The target is an anti-sigma factor antagonist.

Target sequence: MTEMKDFPEVNGWTVVPLSGDLDDFAATEVRRLLHFLVDGGAVRLVVDLAAVGFIDSTGLNVLLGAARRARDGNGALRLAGAGPRVRDLIDLTGVAALLPLYPDTAAACV

Starting nanobody, numbered sequentially along the chain: QVQLVESGGGLVQAEGSLRLSCLVSGDYLSRTKAGWYRQAPGKQREFVARIDKYGDTEYADSVRGRFTISKDNSKKTLYLQMGSLQPEDTAVYYCRLDFVLAYWGQGTQVTVSS

Computed backbone of the complex, before any changes:
């Protein structure tokens, strides 16, 4: 099965289901994917973190950069489905206002 | 870019054994979480086993003690050794890799006859 670049749109939000750890190994590809979507016009993004078990500082910076890029395009980036470890990181770093957390994609797309 | 090629499925008698293989492109297997899922006709796809980049494994309760997930990073191959097979294990087995997005193989059919 090859990678799909078509992501579902729900109520005007493009839902991006990330998977695996968001670390320095994945960071370049995640940045490329999110910037491609924003630059292509999908400026309202929901990043679904349900299958992401770990995010380090590099991964967090990628999400912050994509959120800024979406905001510059008059959109927004929202996070959905974060597990306890990821939620704790966002709370500890104090970036929740910049990366709003929702319990799941349904809640994030309202 | 990420490619998964499964092999090793087939027809096997109950109580028999089978080893599935999944060839993973690049160096992704050594750096990511990978696993096996299965789907029987009329059922939802279900988790079977997973192995992380550190070699730690997790199994569904229904296969614990009968199946063993392993990998060989030098051969870029993920394995599922299936023992004590029962007709209930009949399903299409899928290799999955978690890098940025979820990647799935095409699936390989395992049929266990009584």
């Amino acid at each position: 099965m090859t990678e799909m670049k078509d992501f579902p749109e729900v109520n005007g939000w493009t839902v991006v289901p990330l998977s695996g750890d968001l670390d320095d190994f994945a960071a370049t590809e995640v940045r490329r994917l999110l910037h491609f979507l924003v630059d292509g016009g999908a400026v309202r993004l929901v990043v679904d973190l349900a299958a992401v078990g770990f995010i380090d500082s590099t991964g967090l910076n990628v999400l912050l950069g994509a959120a800024r890029r979406a905001r510059d395009g008059n959109g927004a980036l929202r996070l959905a489905g974060a597990g306890p470890r990821v939620r704790d990181l966002i709370d500890l770093t104090g970036v929740a206002a910049l990366l709003p957390l929702y319990p799941d994609t349904a809640a994030a797309c309202v | 870019q990420v490619q998964l090629v499964e092999s090793g499925g087939g027809l096997v008698q109950a109580e028999g054994s089978l080893r599935l293989s999944c060839l993973v492109s690049g160096d992704y297997l050594s750096r990511t979480k990978a696993g096996w899922y299965r789907q029987a006709p009329g059922k939802q796809r279900e988790f079977v086993a997973r192995i992380d980049k550190y070699g730690d494994t997790e199994y569904a309760d229904s296969v614990r003690g009968r199946f063993t997930i392993s990998k060989d990073n030098s051969k870029k191959t993920l394995y599922l050794q299936m023992g004590s097979l029962q007709p209930e294990d009949t399903a299409v087995y899928y290799c999955r890799l978690d890098f940025v997005l979820a990647y799935w193989g095409q699936g390989t059919q395992v049929t266990v006859s009584s």

The structures here were all computed rather than measured, so read every effect on binding as a prediction.

The first mutant combined A34S and F99Y and was predicted to bind more tightly than the starting nanobody. Position 34, in CDR1, made no lasting target contact as either alanine or serine. In CDR3, Y99 lay against target F25, A26 and E29, just as F99 had. Tyrosine keeps the aromatic ring and adds a hydroxyl, which may suit a partly polar surface, but the contacts did not reveal which edit helped. Both were kept in the reference, the best design so far, on which each new mutant was built.

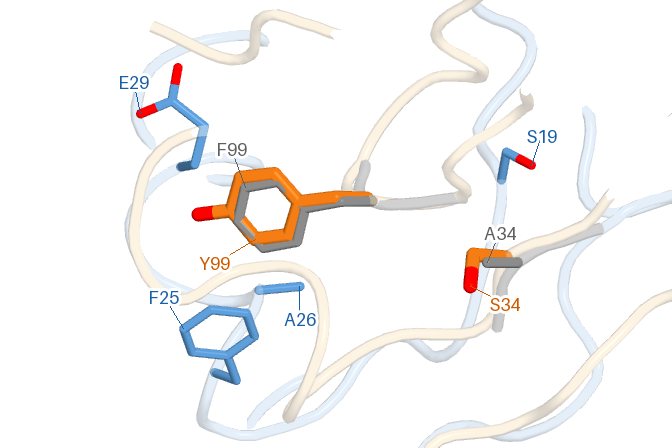
F99Y and A34S with target S19, F25, A26 and E29, showing old side chains in gray, new ones in orange and target residues in blue. These views use one predicted model apiece and draw its polar contacts as dashes; the text goes by what most predictions agree on, which may be fewer bonds.

V100H was predicted to destabilize the complex severely. The binder's V100 had formed a backbone-to-backbone hydrogen bond with target S19 while resting against A26, E29 and V30 on a target helix. With histidine, the nanobody could not be placed reliably. A larger, more polar ring probably did not fit where the valine sat.

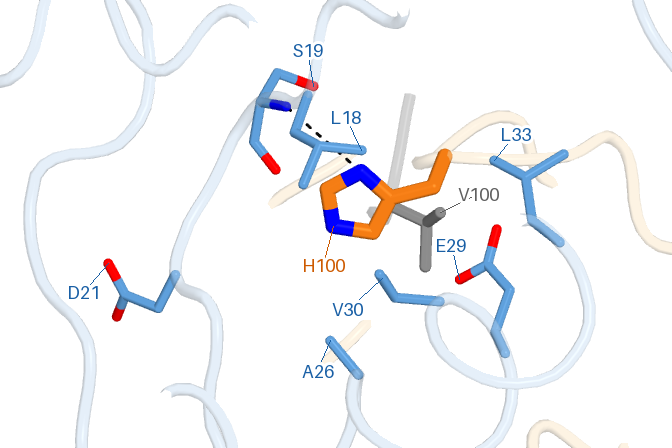
V100H with target L18, S19, D21, A26, E29, V30 and L33.

R31K left predicted binding about the same. Arginine and lysine at this CDR1 position both leaned on target F25, probably because either offers a long hydrocarbon stretch to the ring. The reference kept R31.

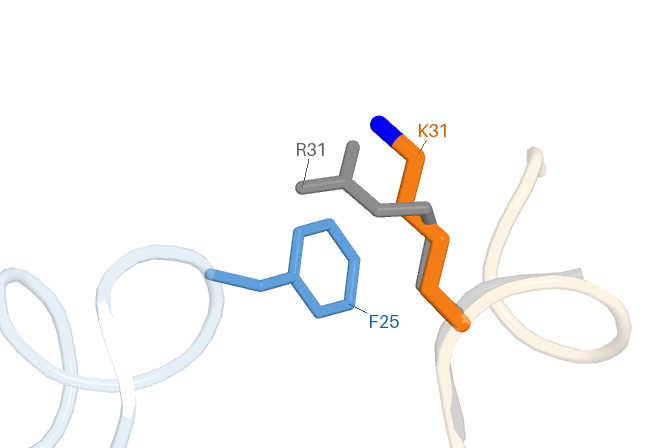
R31K beside target F25.

V100I was computed to be strongly unfavorable. Isoleucine is hydrophobic and branched like valine, with just one more carbon, yet the model no longer settled on a binding position. Together with the histidine result, this suggested tight space between target S19 and the helix, where extra bulk could disturb the backbone hydrogen bond.

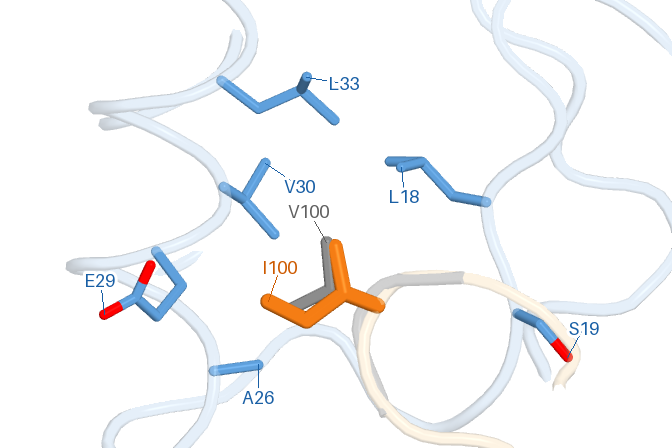
V100I with target L18, S19, A26, E29, V30 and L33.

Pairing R31Y with D98S was predicted to weaken binding greatly. In the reference, R31 touched target F25, while D98 in CDR3 sat against target S19 and hydrogen-bonded to it. The mutant gave no dependable model of the complex. Serine is shorter than aspartate and uncharged, so it may have failed to hold S19, although this pair alone could not separate the two edits.

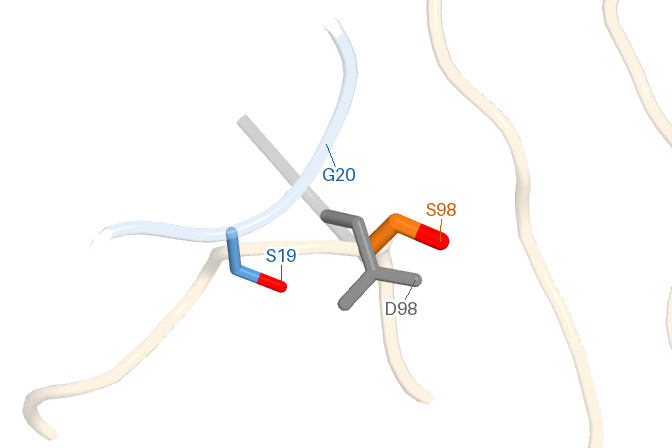
D98S with target S19 and G20, the mutant laid onto the earlier design's pose.

R31Y by itself made little difference to predicted binding and was not kept. Tyrosine took over the contact with target F25, while the binder's V100 lost touch with target A26. Since position 31 tolerated the ring, D98S became the likelier cause of the preceding loss.

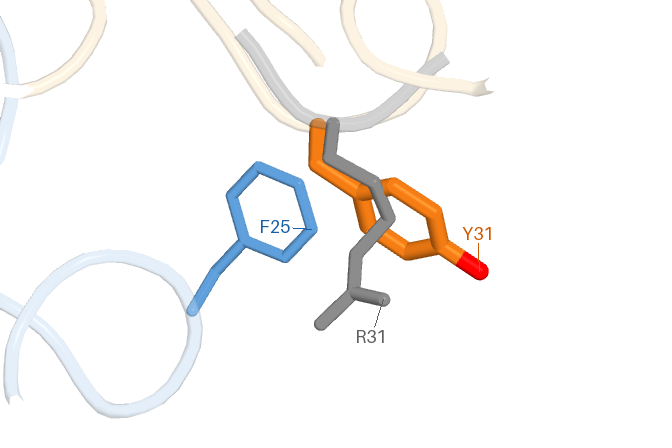
R31Y beside target F25.

K33R was predicted to stabilize the complex. The lysine in CDR1 had no consistent partner on the target, whereas arginine hydrogen-bonded to the backbone of A51 in a target loop. Its longer reach and broad guanidinium group, a good donor to backbone carbonyls, plausibly made this possible. The binder's K53 also regained a salt bridge to target D21 that had been present in the starting model. R33 joined the reference.

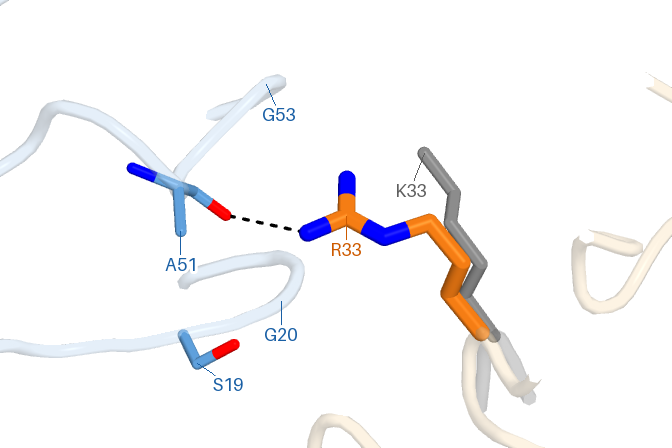
K33R with target S19, G20, A51 and G53.

The mutant carrying Y99K and L101S was predicted to bind far more weakly. Y99 had covered target F25, A26 and E29, and L101 had lain against target M4 and F7. No trustworthy arrangement emerged for the mutant. Trading a ring for a charged chain and a leucine for a small polar group probably removed too much hydrophobic surface from CDR3, though either edit could have been mainly responsible.

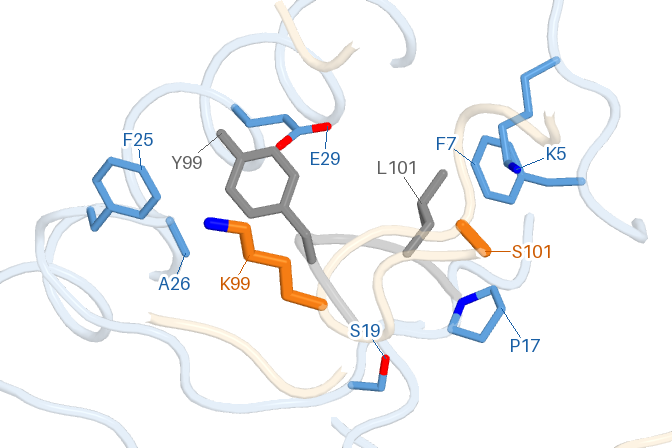
Y99K and L101S with target K5, F7, P17, S19, F25, A26 and E29.

With D52N, predicted binding was essentially unchanged. Neither aspartate nor asparagine at this CDR2 position held a contact with the target, so removing the charge apparently mattered little. D52 stayed.

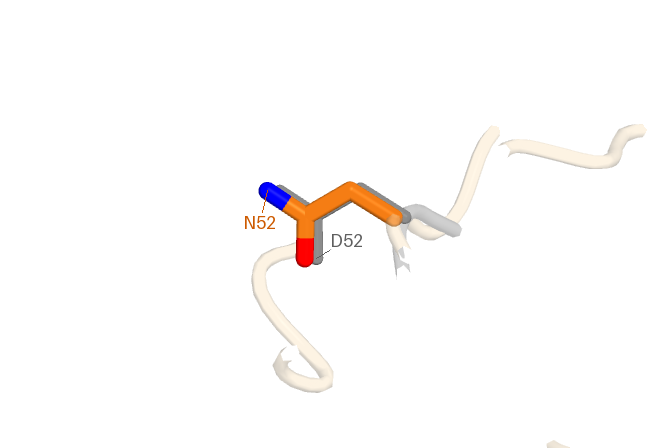
D52N, with no target residue near enough to be drawn.

Y28H together with Y99M was computed to be highly unfavorable. Both of the binder's tyrosines had met target F25, Y28 from CDR1 and Y99 from CDR3, with Y99 also reaching A26 and E29. The mutant's placement was uncertain. A smaller, more polar histidine and a flexible methionine may have enclosed F25 less well, but their separate effects were unknown.

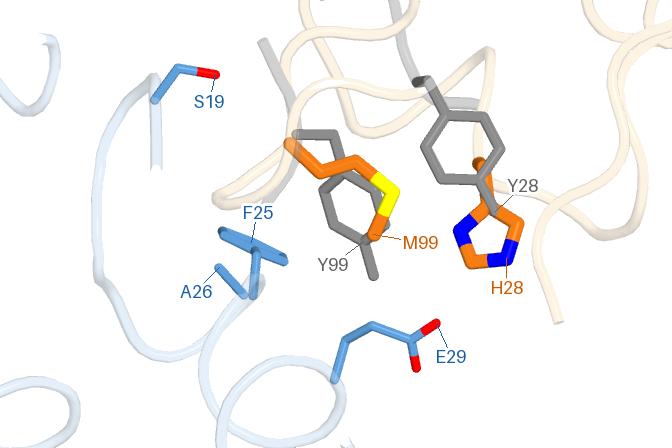
Y99M and Y28H with target S19, F25, A26 and E29.

A102E and Y103F, made together in CDR3, were predicted to weaken binding. Glutamate only grazed target S19, as alanine had, and phenylalanine lost the contact that Y103 had made with target T2. The new charge may have been costly without a partner, or the tyrosine's hydroxyl may have been missed. Neither edit was retained.

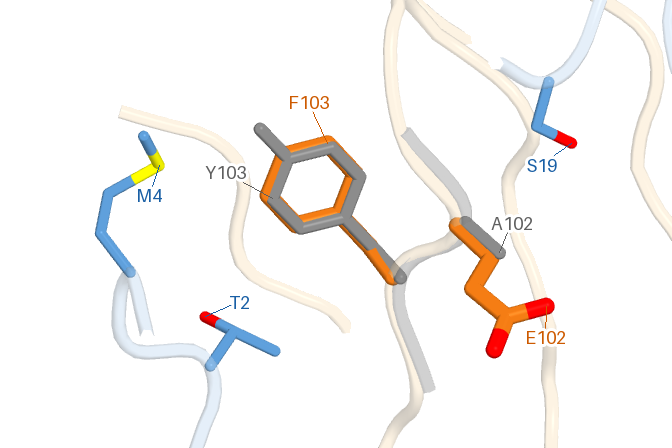
Y103F and A102E with target T2, M4 and S19.

Combining T32V with Y99F was predicted to destabilize the complex. V32 still touched target F25, and F99 still met F25, A26 and E29, but the binder's K53 lost its salt bridge to target D21. Each edit removed a hydroxyl while roughly preserving shape. The result was consistent with a preference for tyrosine at 99, though T32V could equally have accounted for it.

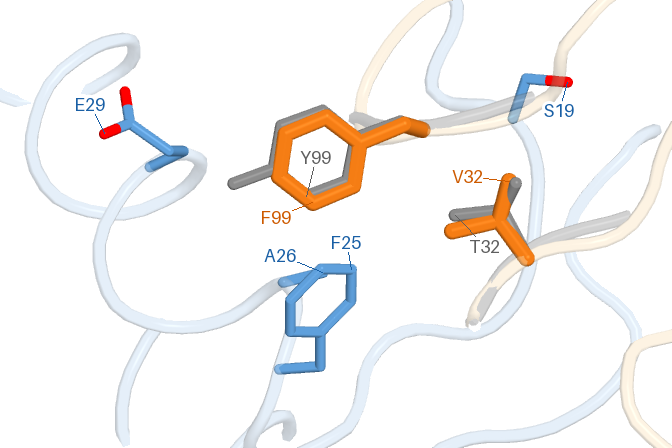
Y99F and T32V with target S19, F25, A26 and E29.

For Y99L alone, the prediction was much weaker binding. The tyrosine's contacts with target F25, A26 and E29 gave way to a complex that could not be modeled with confidence. Leucine is hydrophobic but lacks a broad, flat face, so the site appeared to need an aromatic ring. That reading also fit the mutants containing K99 and M99.

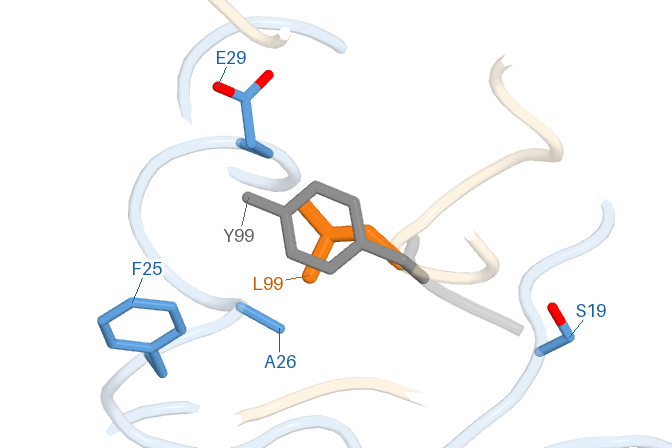
Y99L with target S19, F25, A26 and E29.

K53Y was predicted to destabilize the complex sharply. From CDR2, the lysine had formed salt bridges with D21 and D23 on an acidic target loop, while tyrosine found no stable contact. A neutral ring cannot balance those carboxylates, which likely explained the size of the loss.

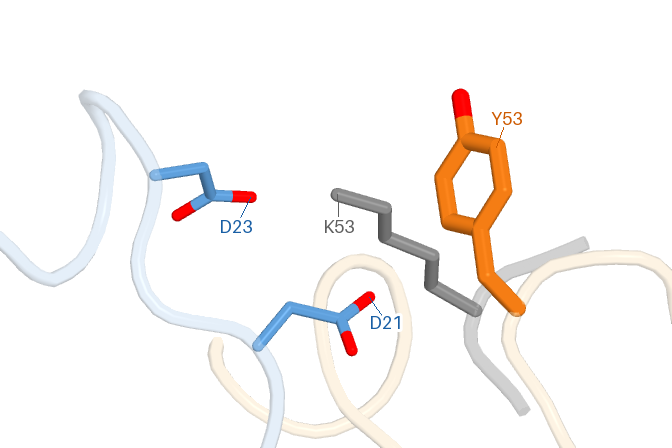
K53Y with target D21 and D23.

Y103Q was predicted to strengthen binding. Glutamine gave up the tyrosine's contact with target T2 and made no lasting one of its own. Elsewhere in CDR3, L101 gained a contact with P17 on a target strand, and V100 lost its contact with target A26. The flexible, polar side chain may have let the loop settle differently, although the contacts offered only a partial explanation. Because phenylalanine had also lost T2, leaving that residue was unlikely to be the benefit in itself. Q103 was carried into the reference.

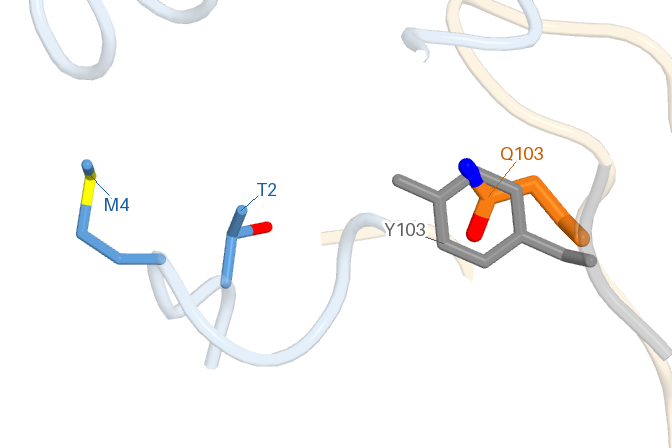
Y103Q with target T2 and M4.

A102H was computed to be unfavorable. Where alanine had only brushed target S19, histidine pressed against it and formed a hydrogen bond, but the binder's R96 lost its own hydrogen bond to S19. The new interaction seemed to displace a more useful one. With the earlier mutant containing E102, this pointed toward keeping position 102 small.

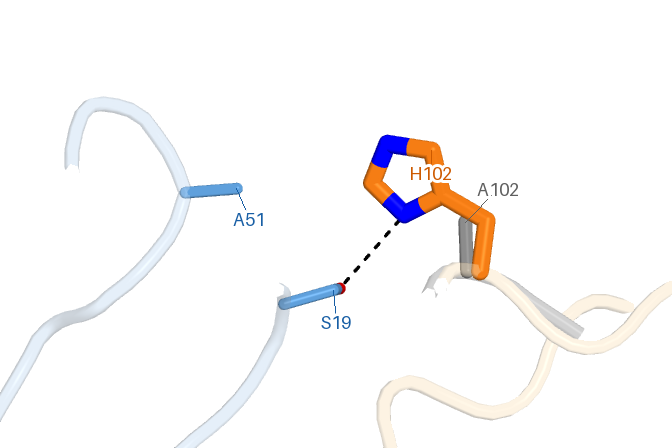
A102H with target S19 and A51.

A mutant with D98Y and V100D was predicted to bind much more weakly. D98 and the backbone of V100 had both hydrogen-bonded to target S19, and the V100 side chain had rested on target V30. The model found no convincing way to seat the mutant. Tyrosine may have crowded S19, while aspartate would have put a negative charge by a hydrophobic patch and near target E29. Either could have been enough.

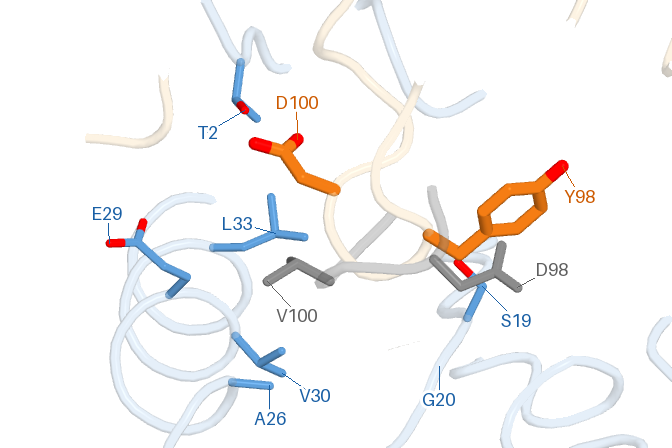
D98Y and V100D with target T2, S19, G20, A26, E29, V30 and L33.

The best design overall carried K33R, A34S, F99Y and Y103Q. It was predicted to bind far more tightly than the starting nanobody, with a confidently modeled interface.

Its sequence: QVQLVESGGGLVQAEGSLRLSCLVSGDYLSRTRSGWYRQAPGKQREFVARIDKYGDTEYADSVRGRFTISKDNSKKTLYLQMGSLQPEDTAVYYCRLDYVLAQWGQGTQVTVSS

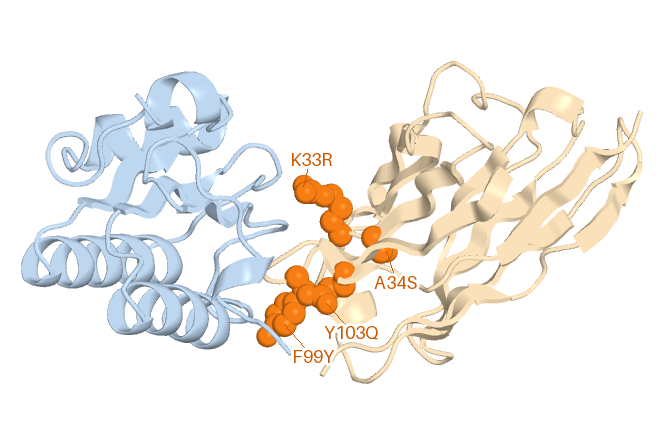
The whole final complex, with the target in pale blue, the nanobody in pale orange and the side chains that differ from the start as orange spheres.

For this target, the predictions favored a binder that surrounds F25 and holds the loop around S19. Target F25 was met by the binder's Y28, R31, T32 and Y99. Position 99 appeared to need an aromatic ring, with tyrosine in the best design, whereas 31 also accepted lysine or tyrosine. Target S19 was held by hydrogen bonds from R96, D98 and the backbone of V100, whose compact side chain fitted against target V30. Next to it, the hydrophobic L101 covered target F7, P17 and L33.

Around that core, the predictions favored a positive charge at binder position 53 facing target D21 and D23, arginine at 33 to reach the backbone of target A51, alanine at 102 and glutamine at 103. They argued most clearly against enlarging V100, giving up the ring at 99 or replacing K53 with a neutral aromatic. Paired edits also cautioned against replacing D98 or making 101 polar, and a new hydrogen bond to target S19 was not worth having when it came at the expense of R96.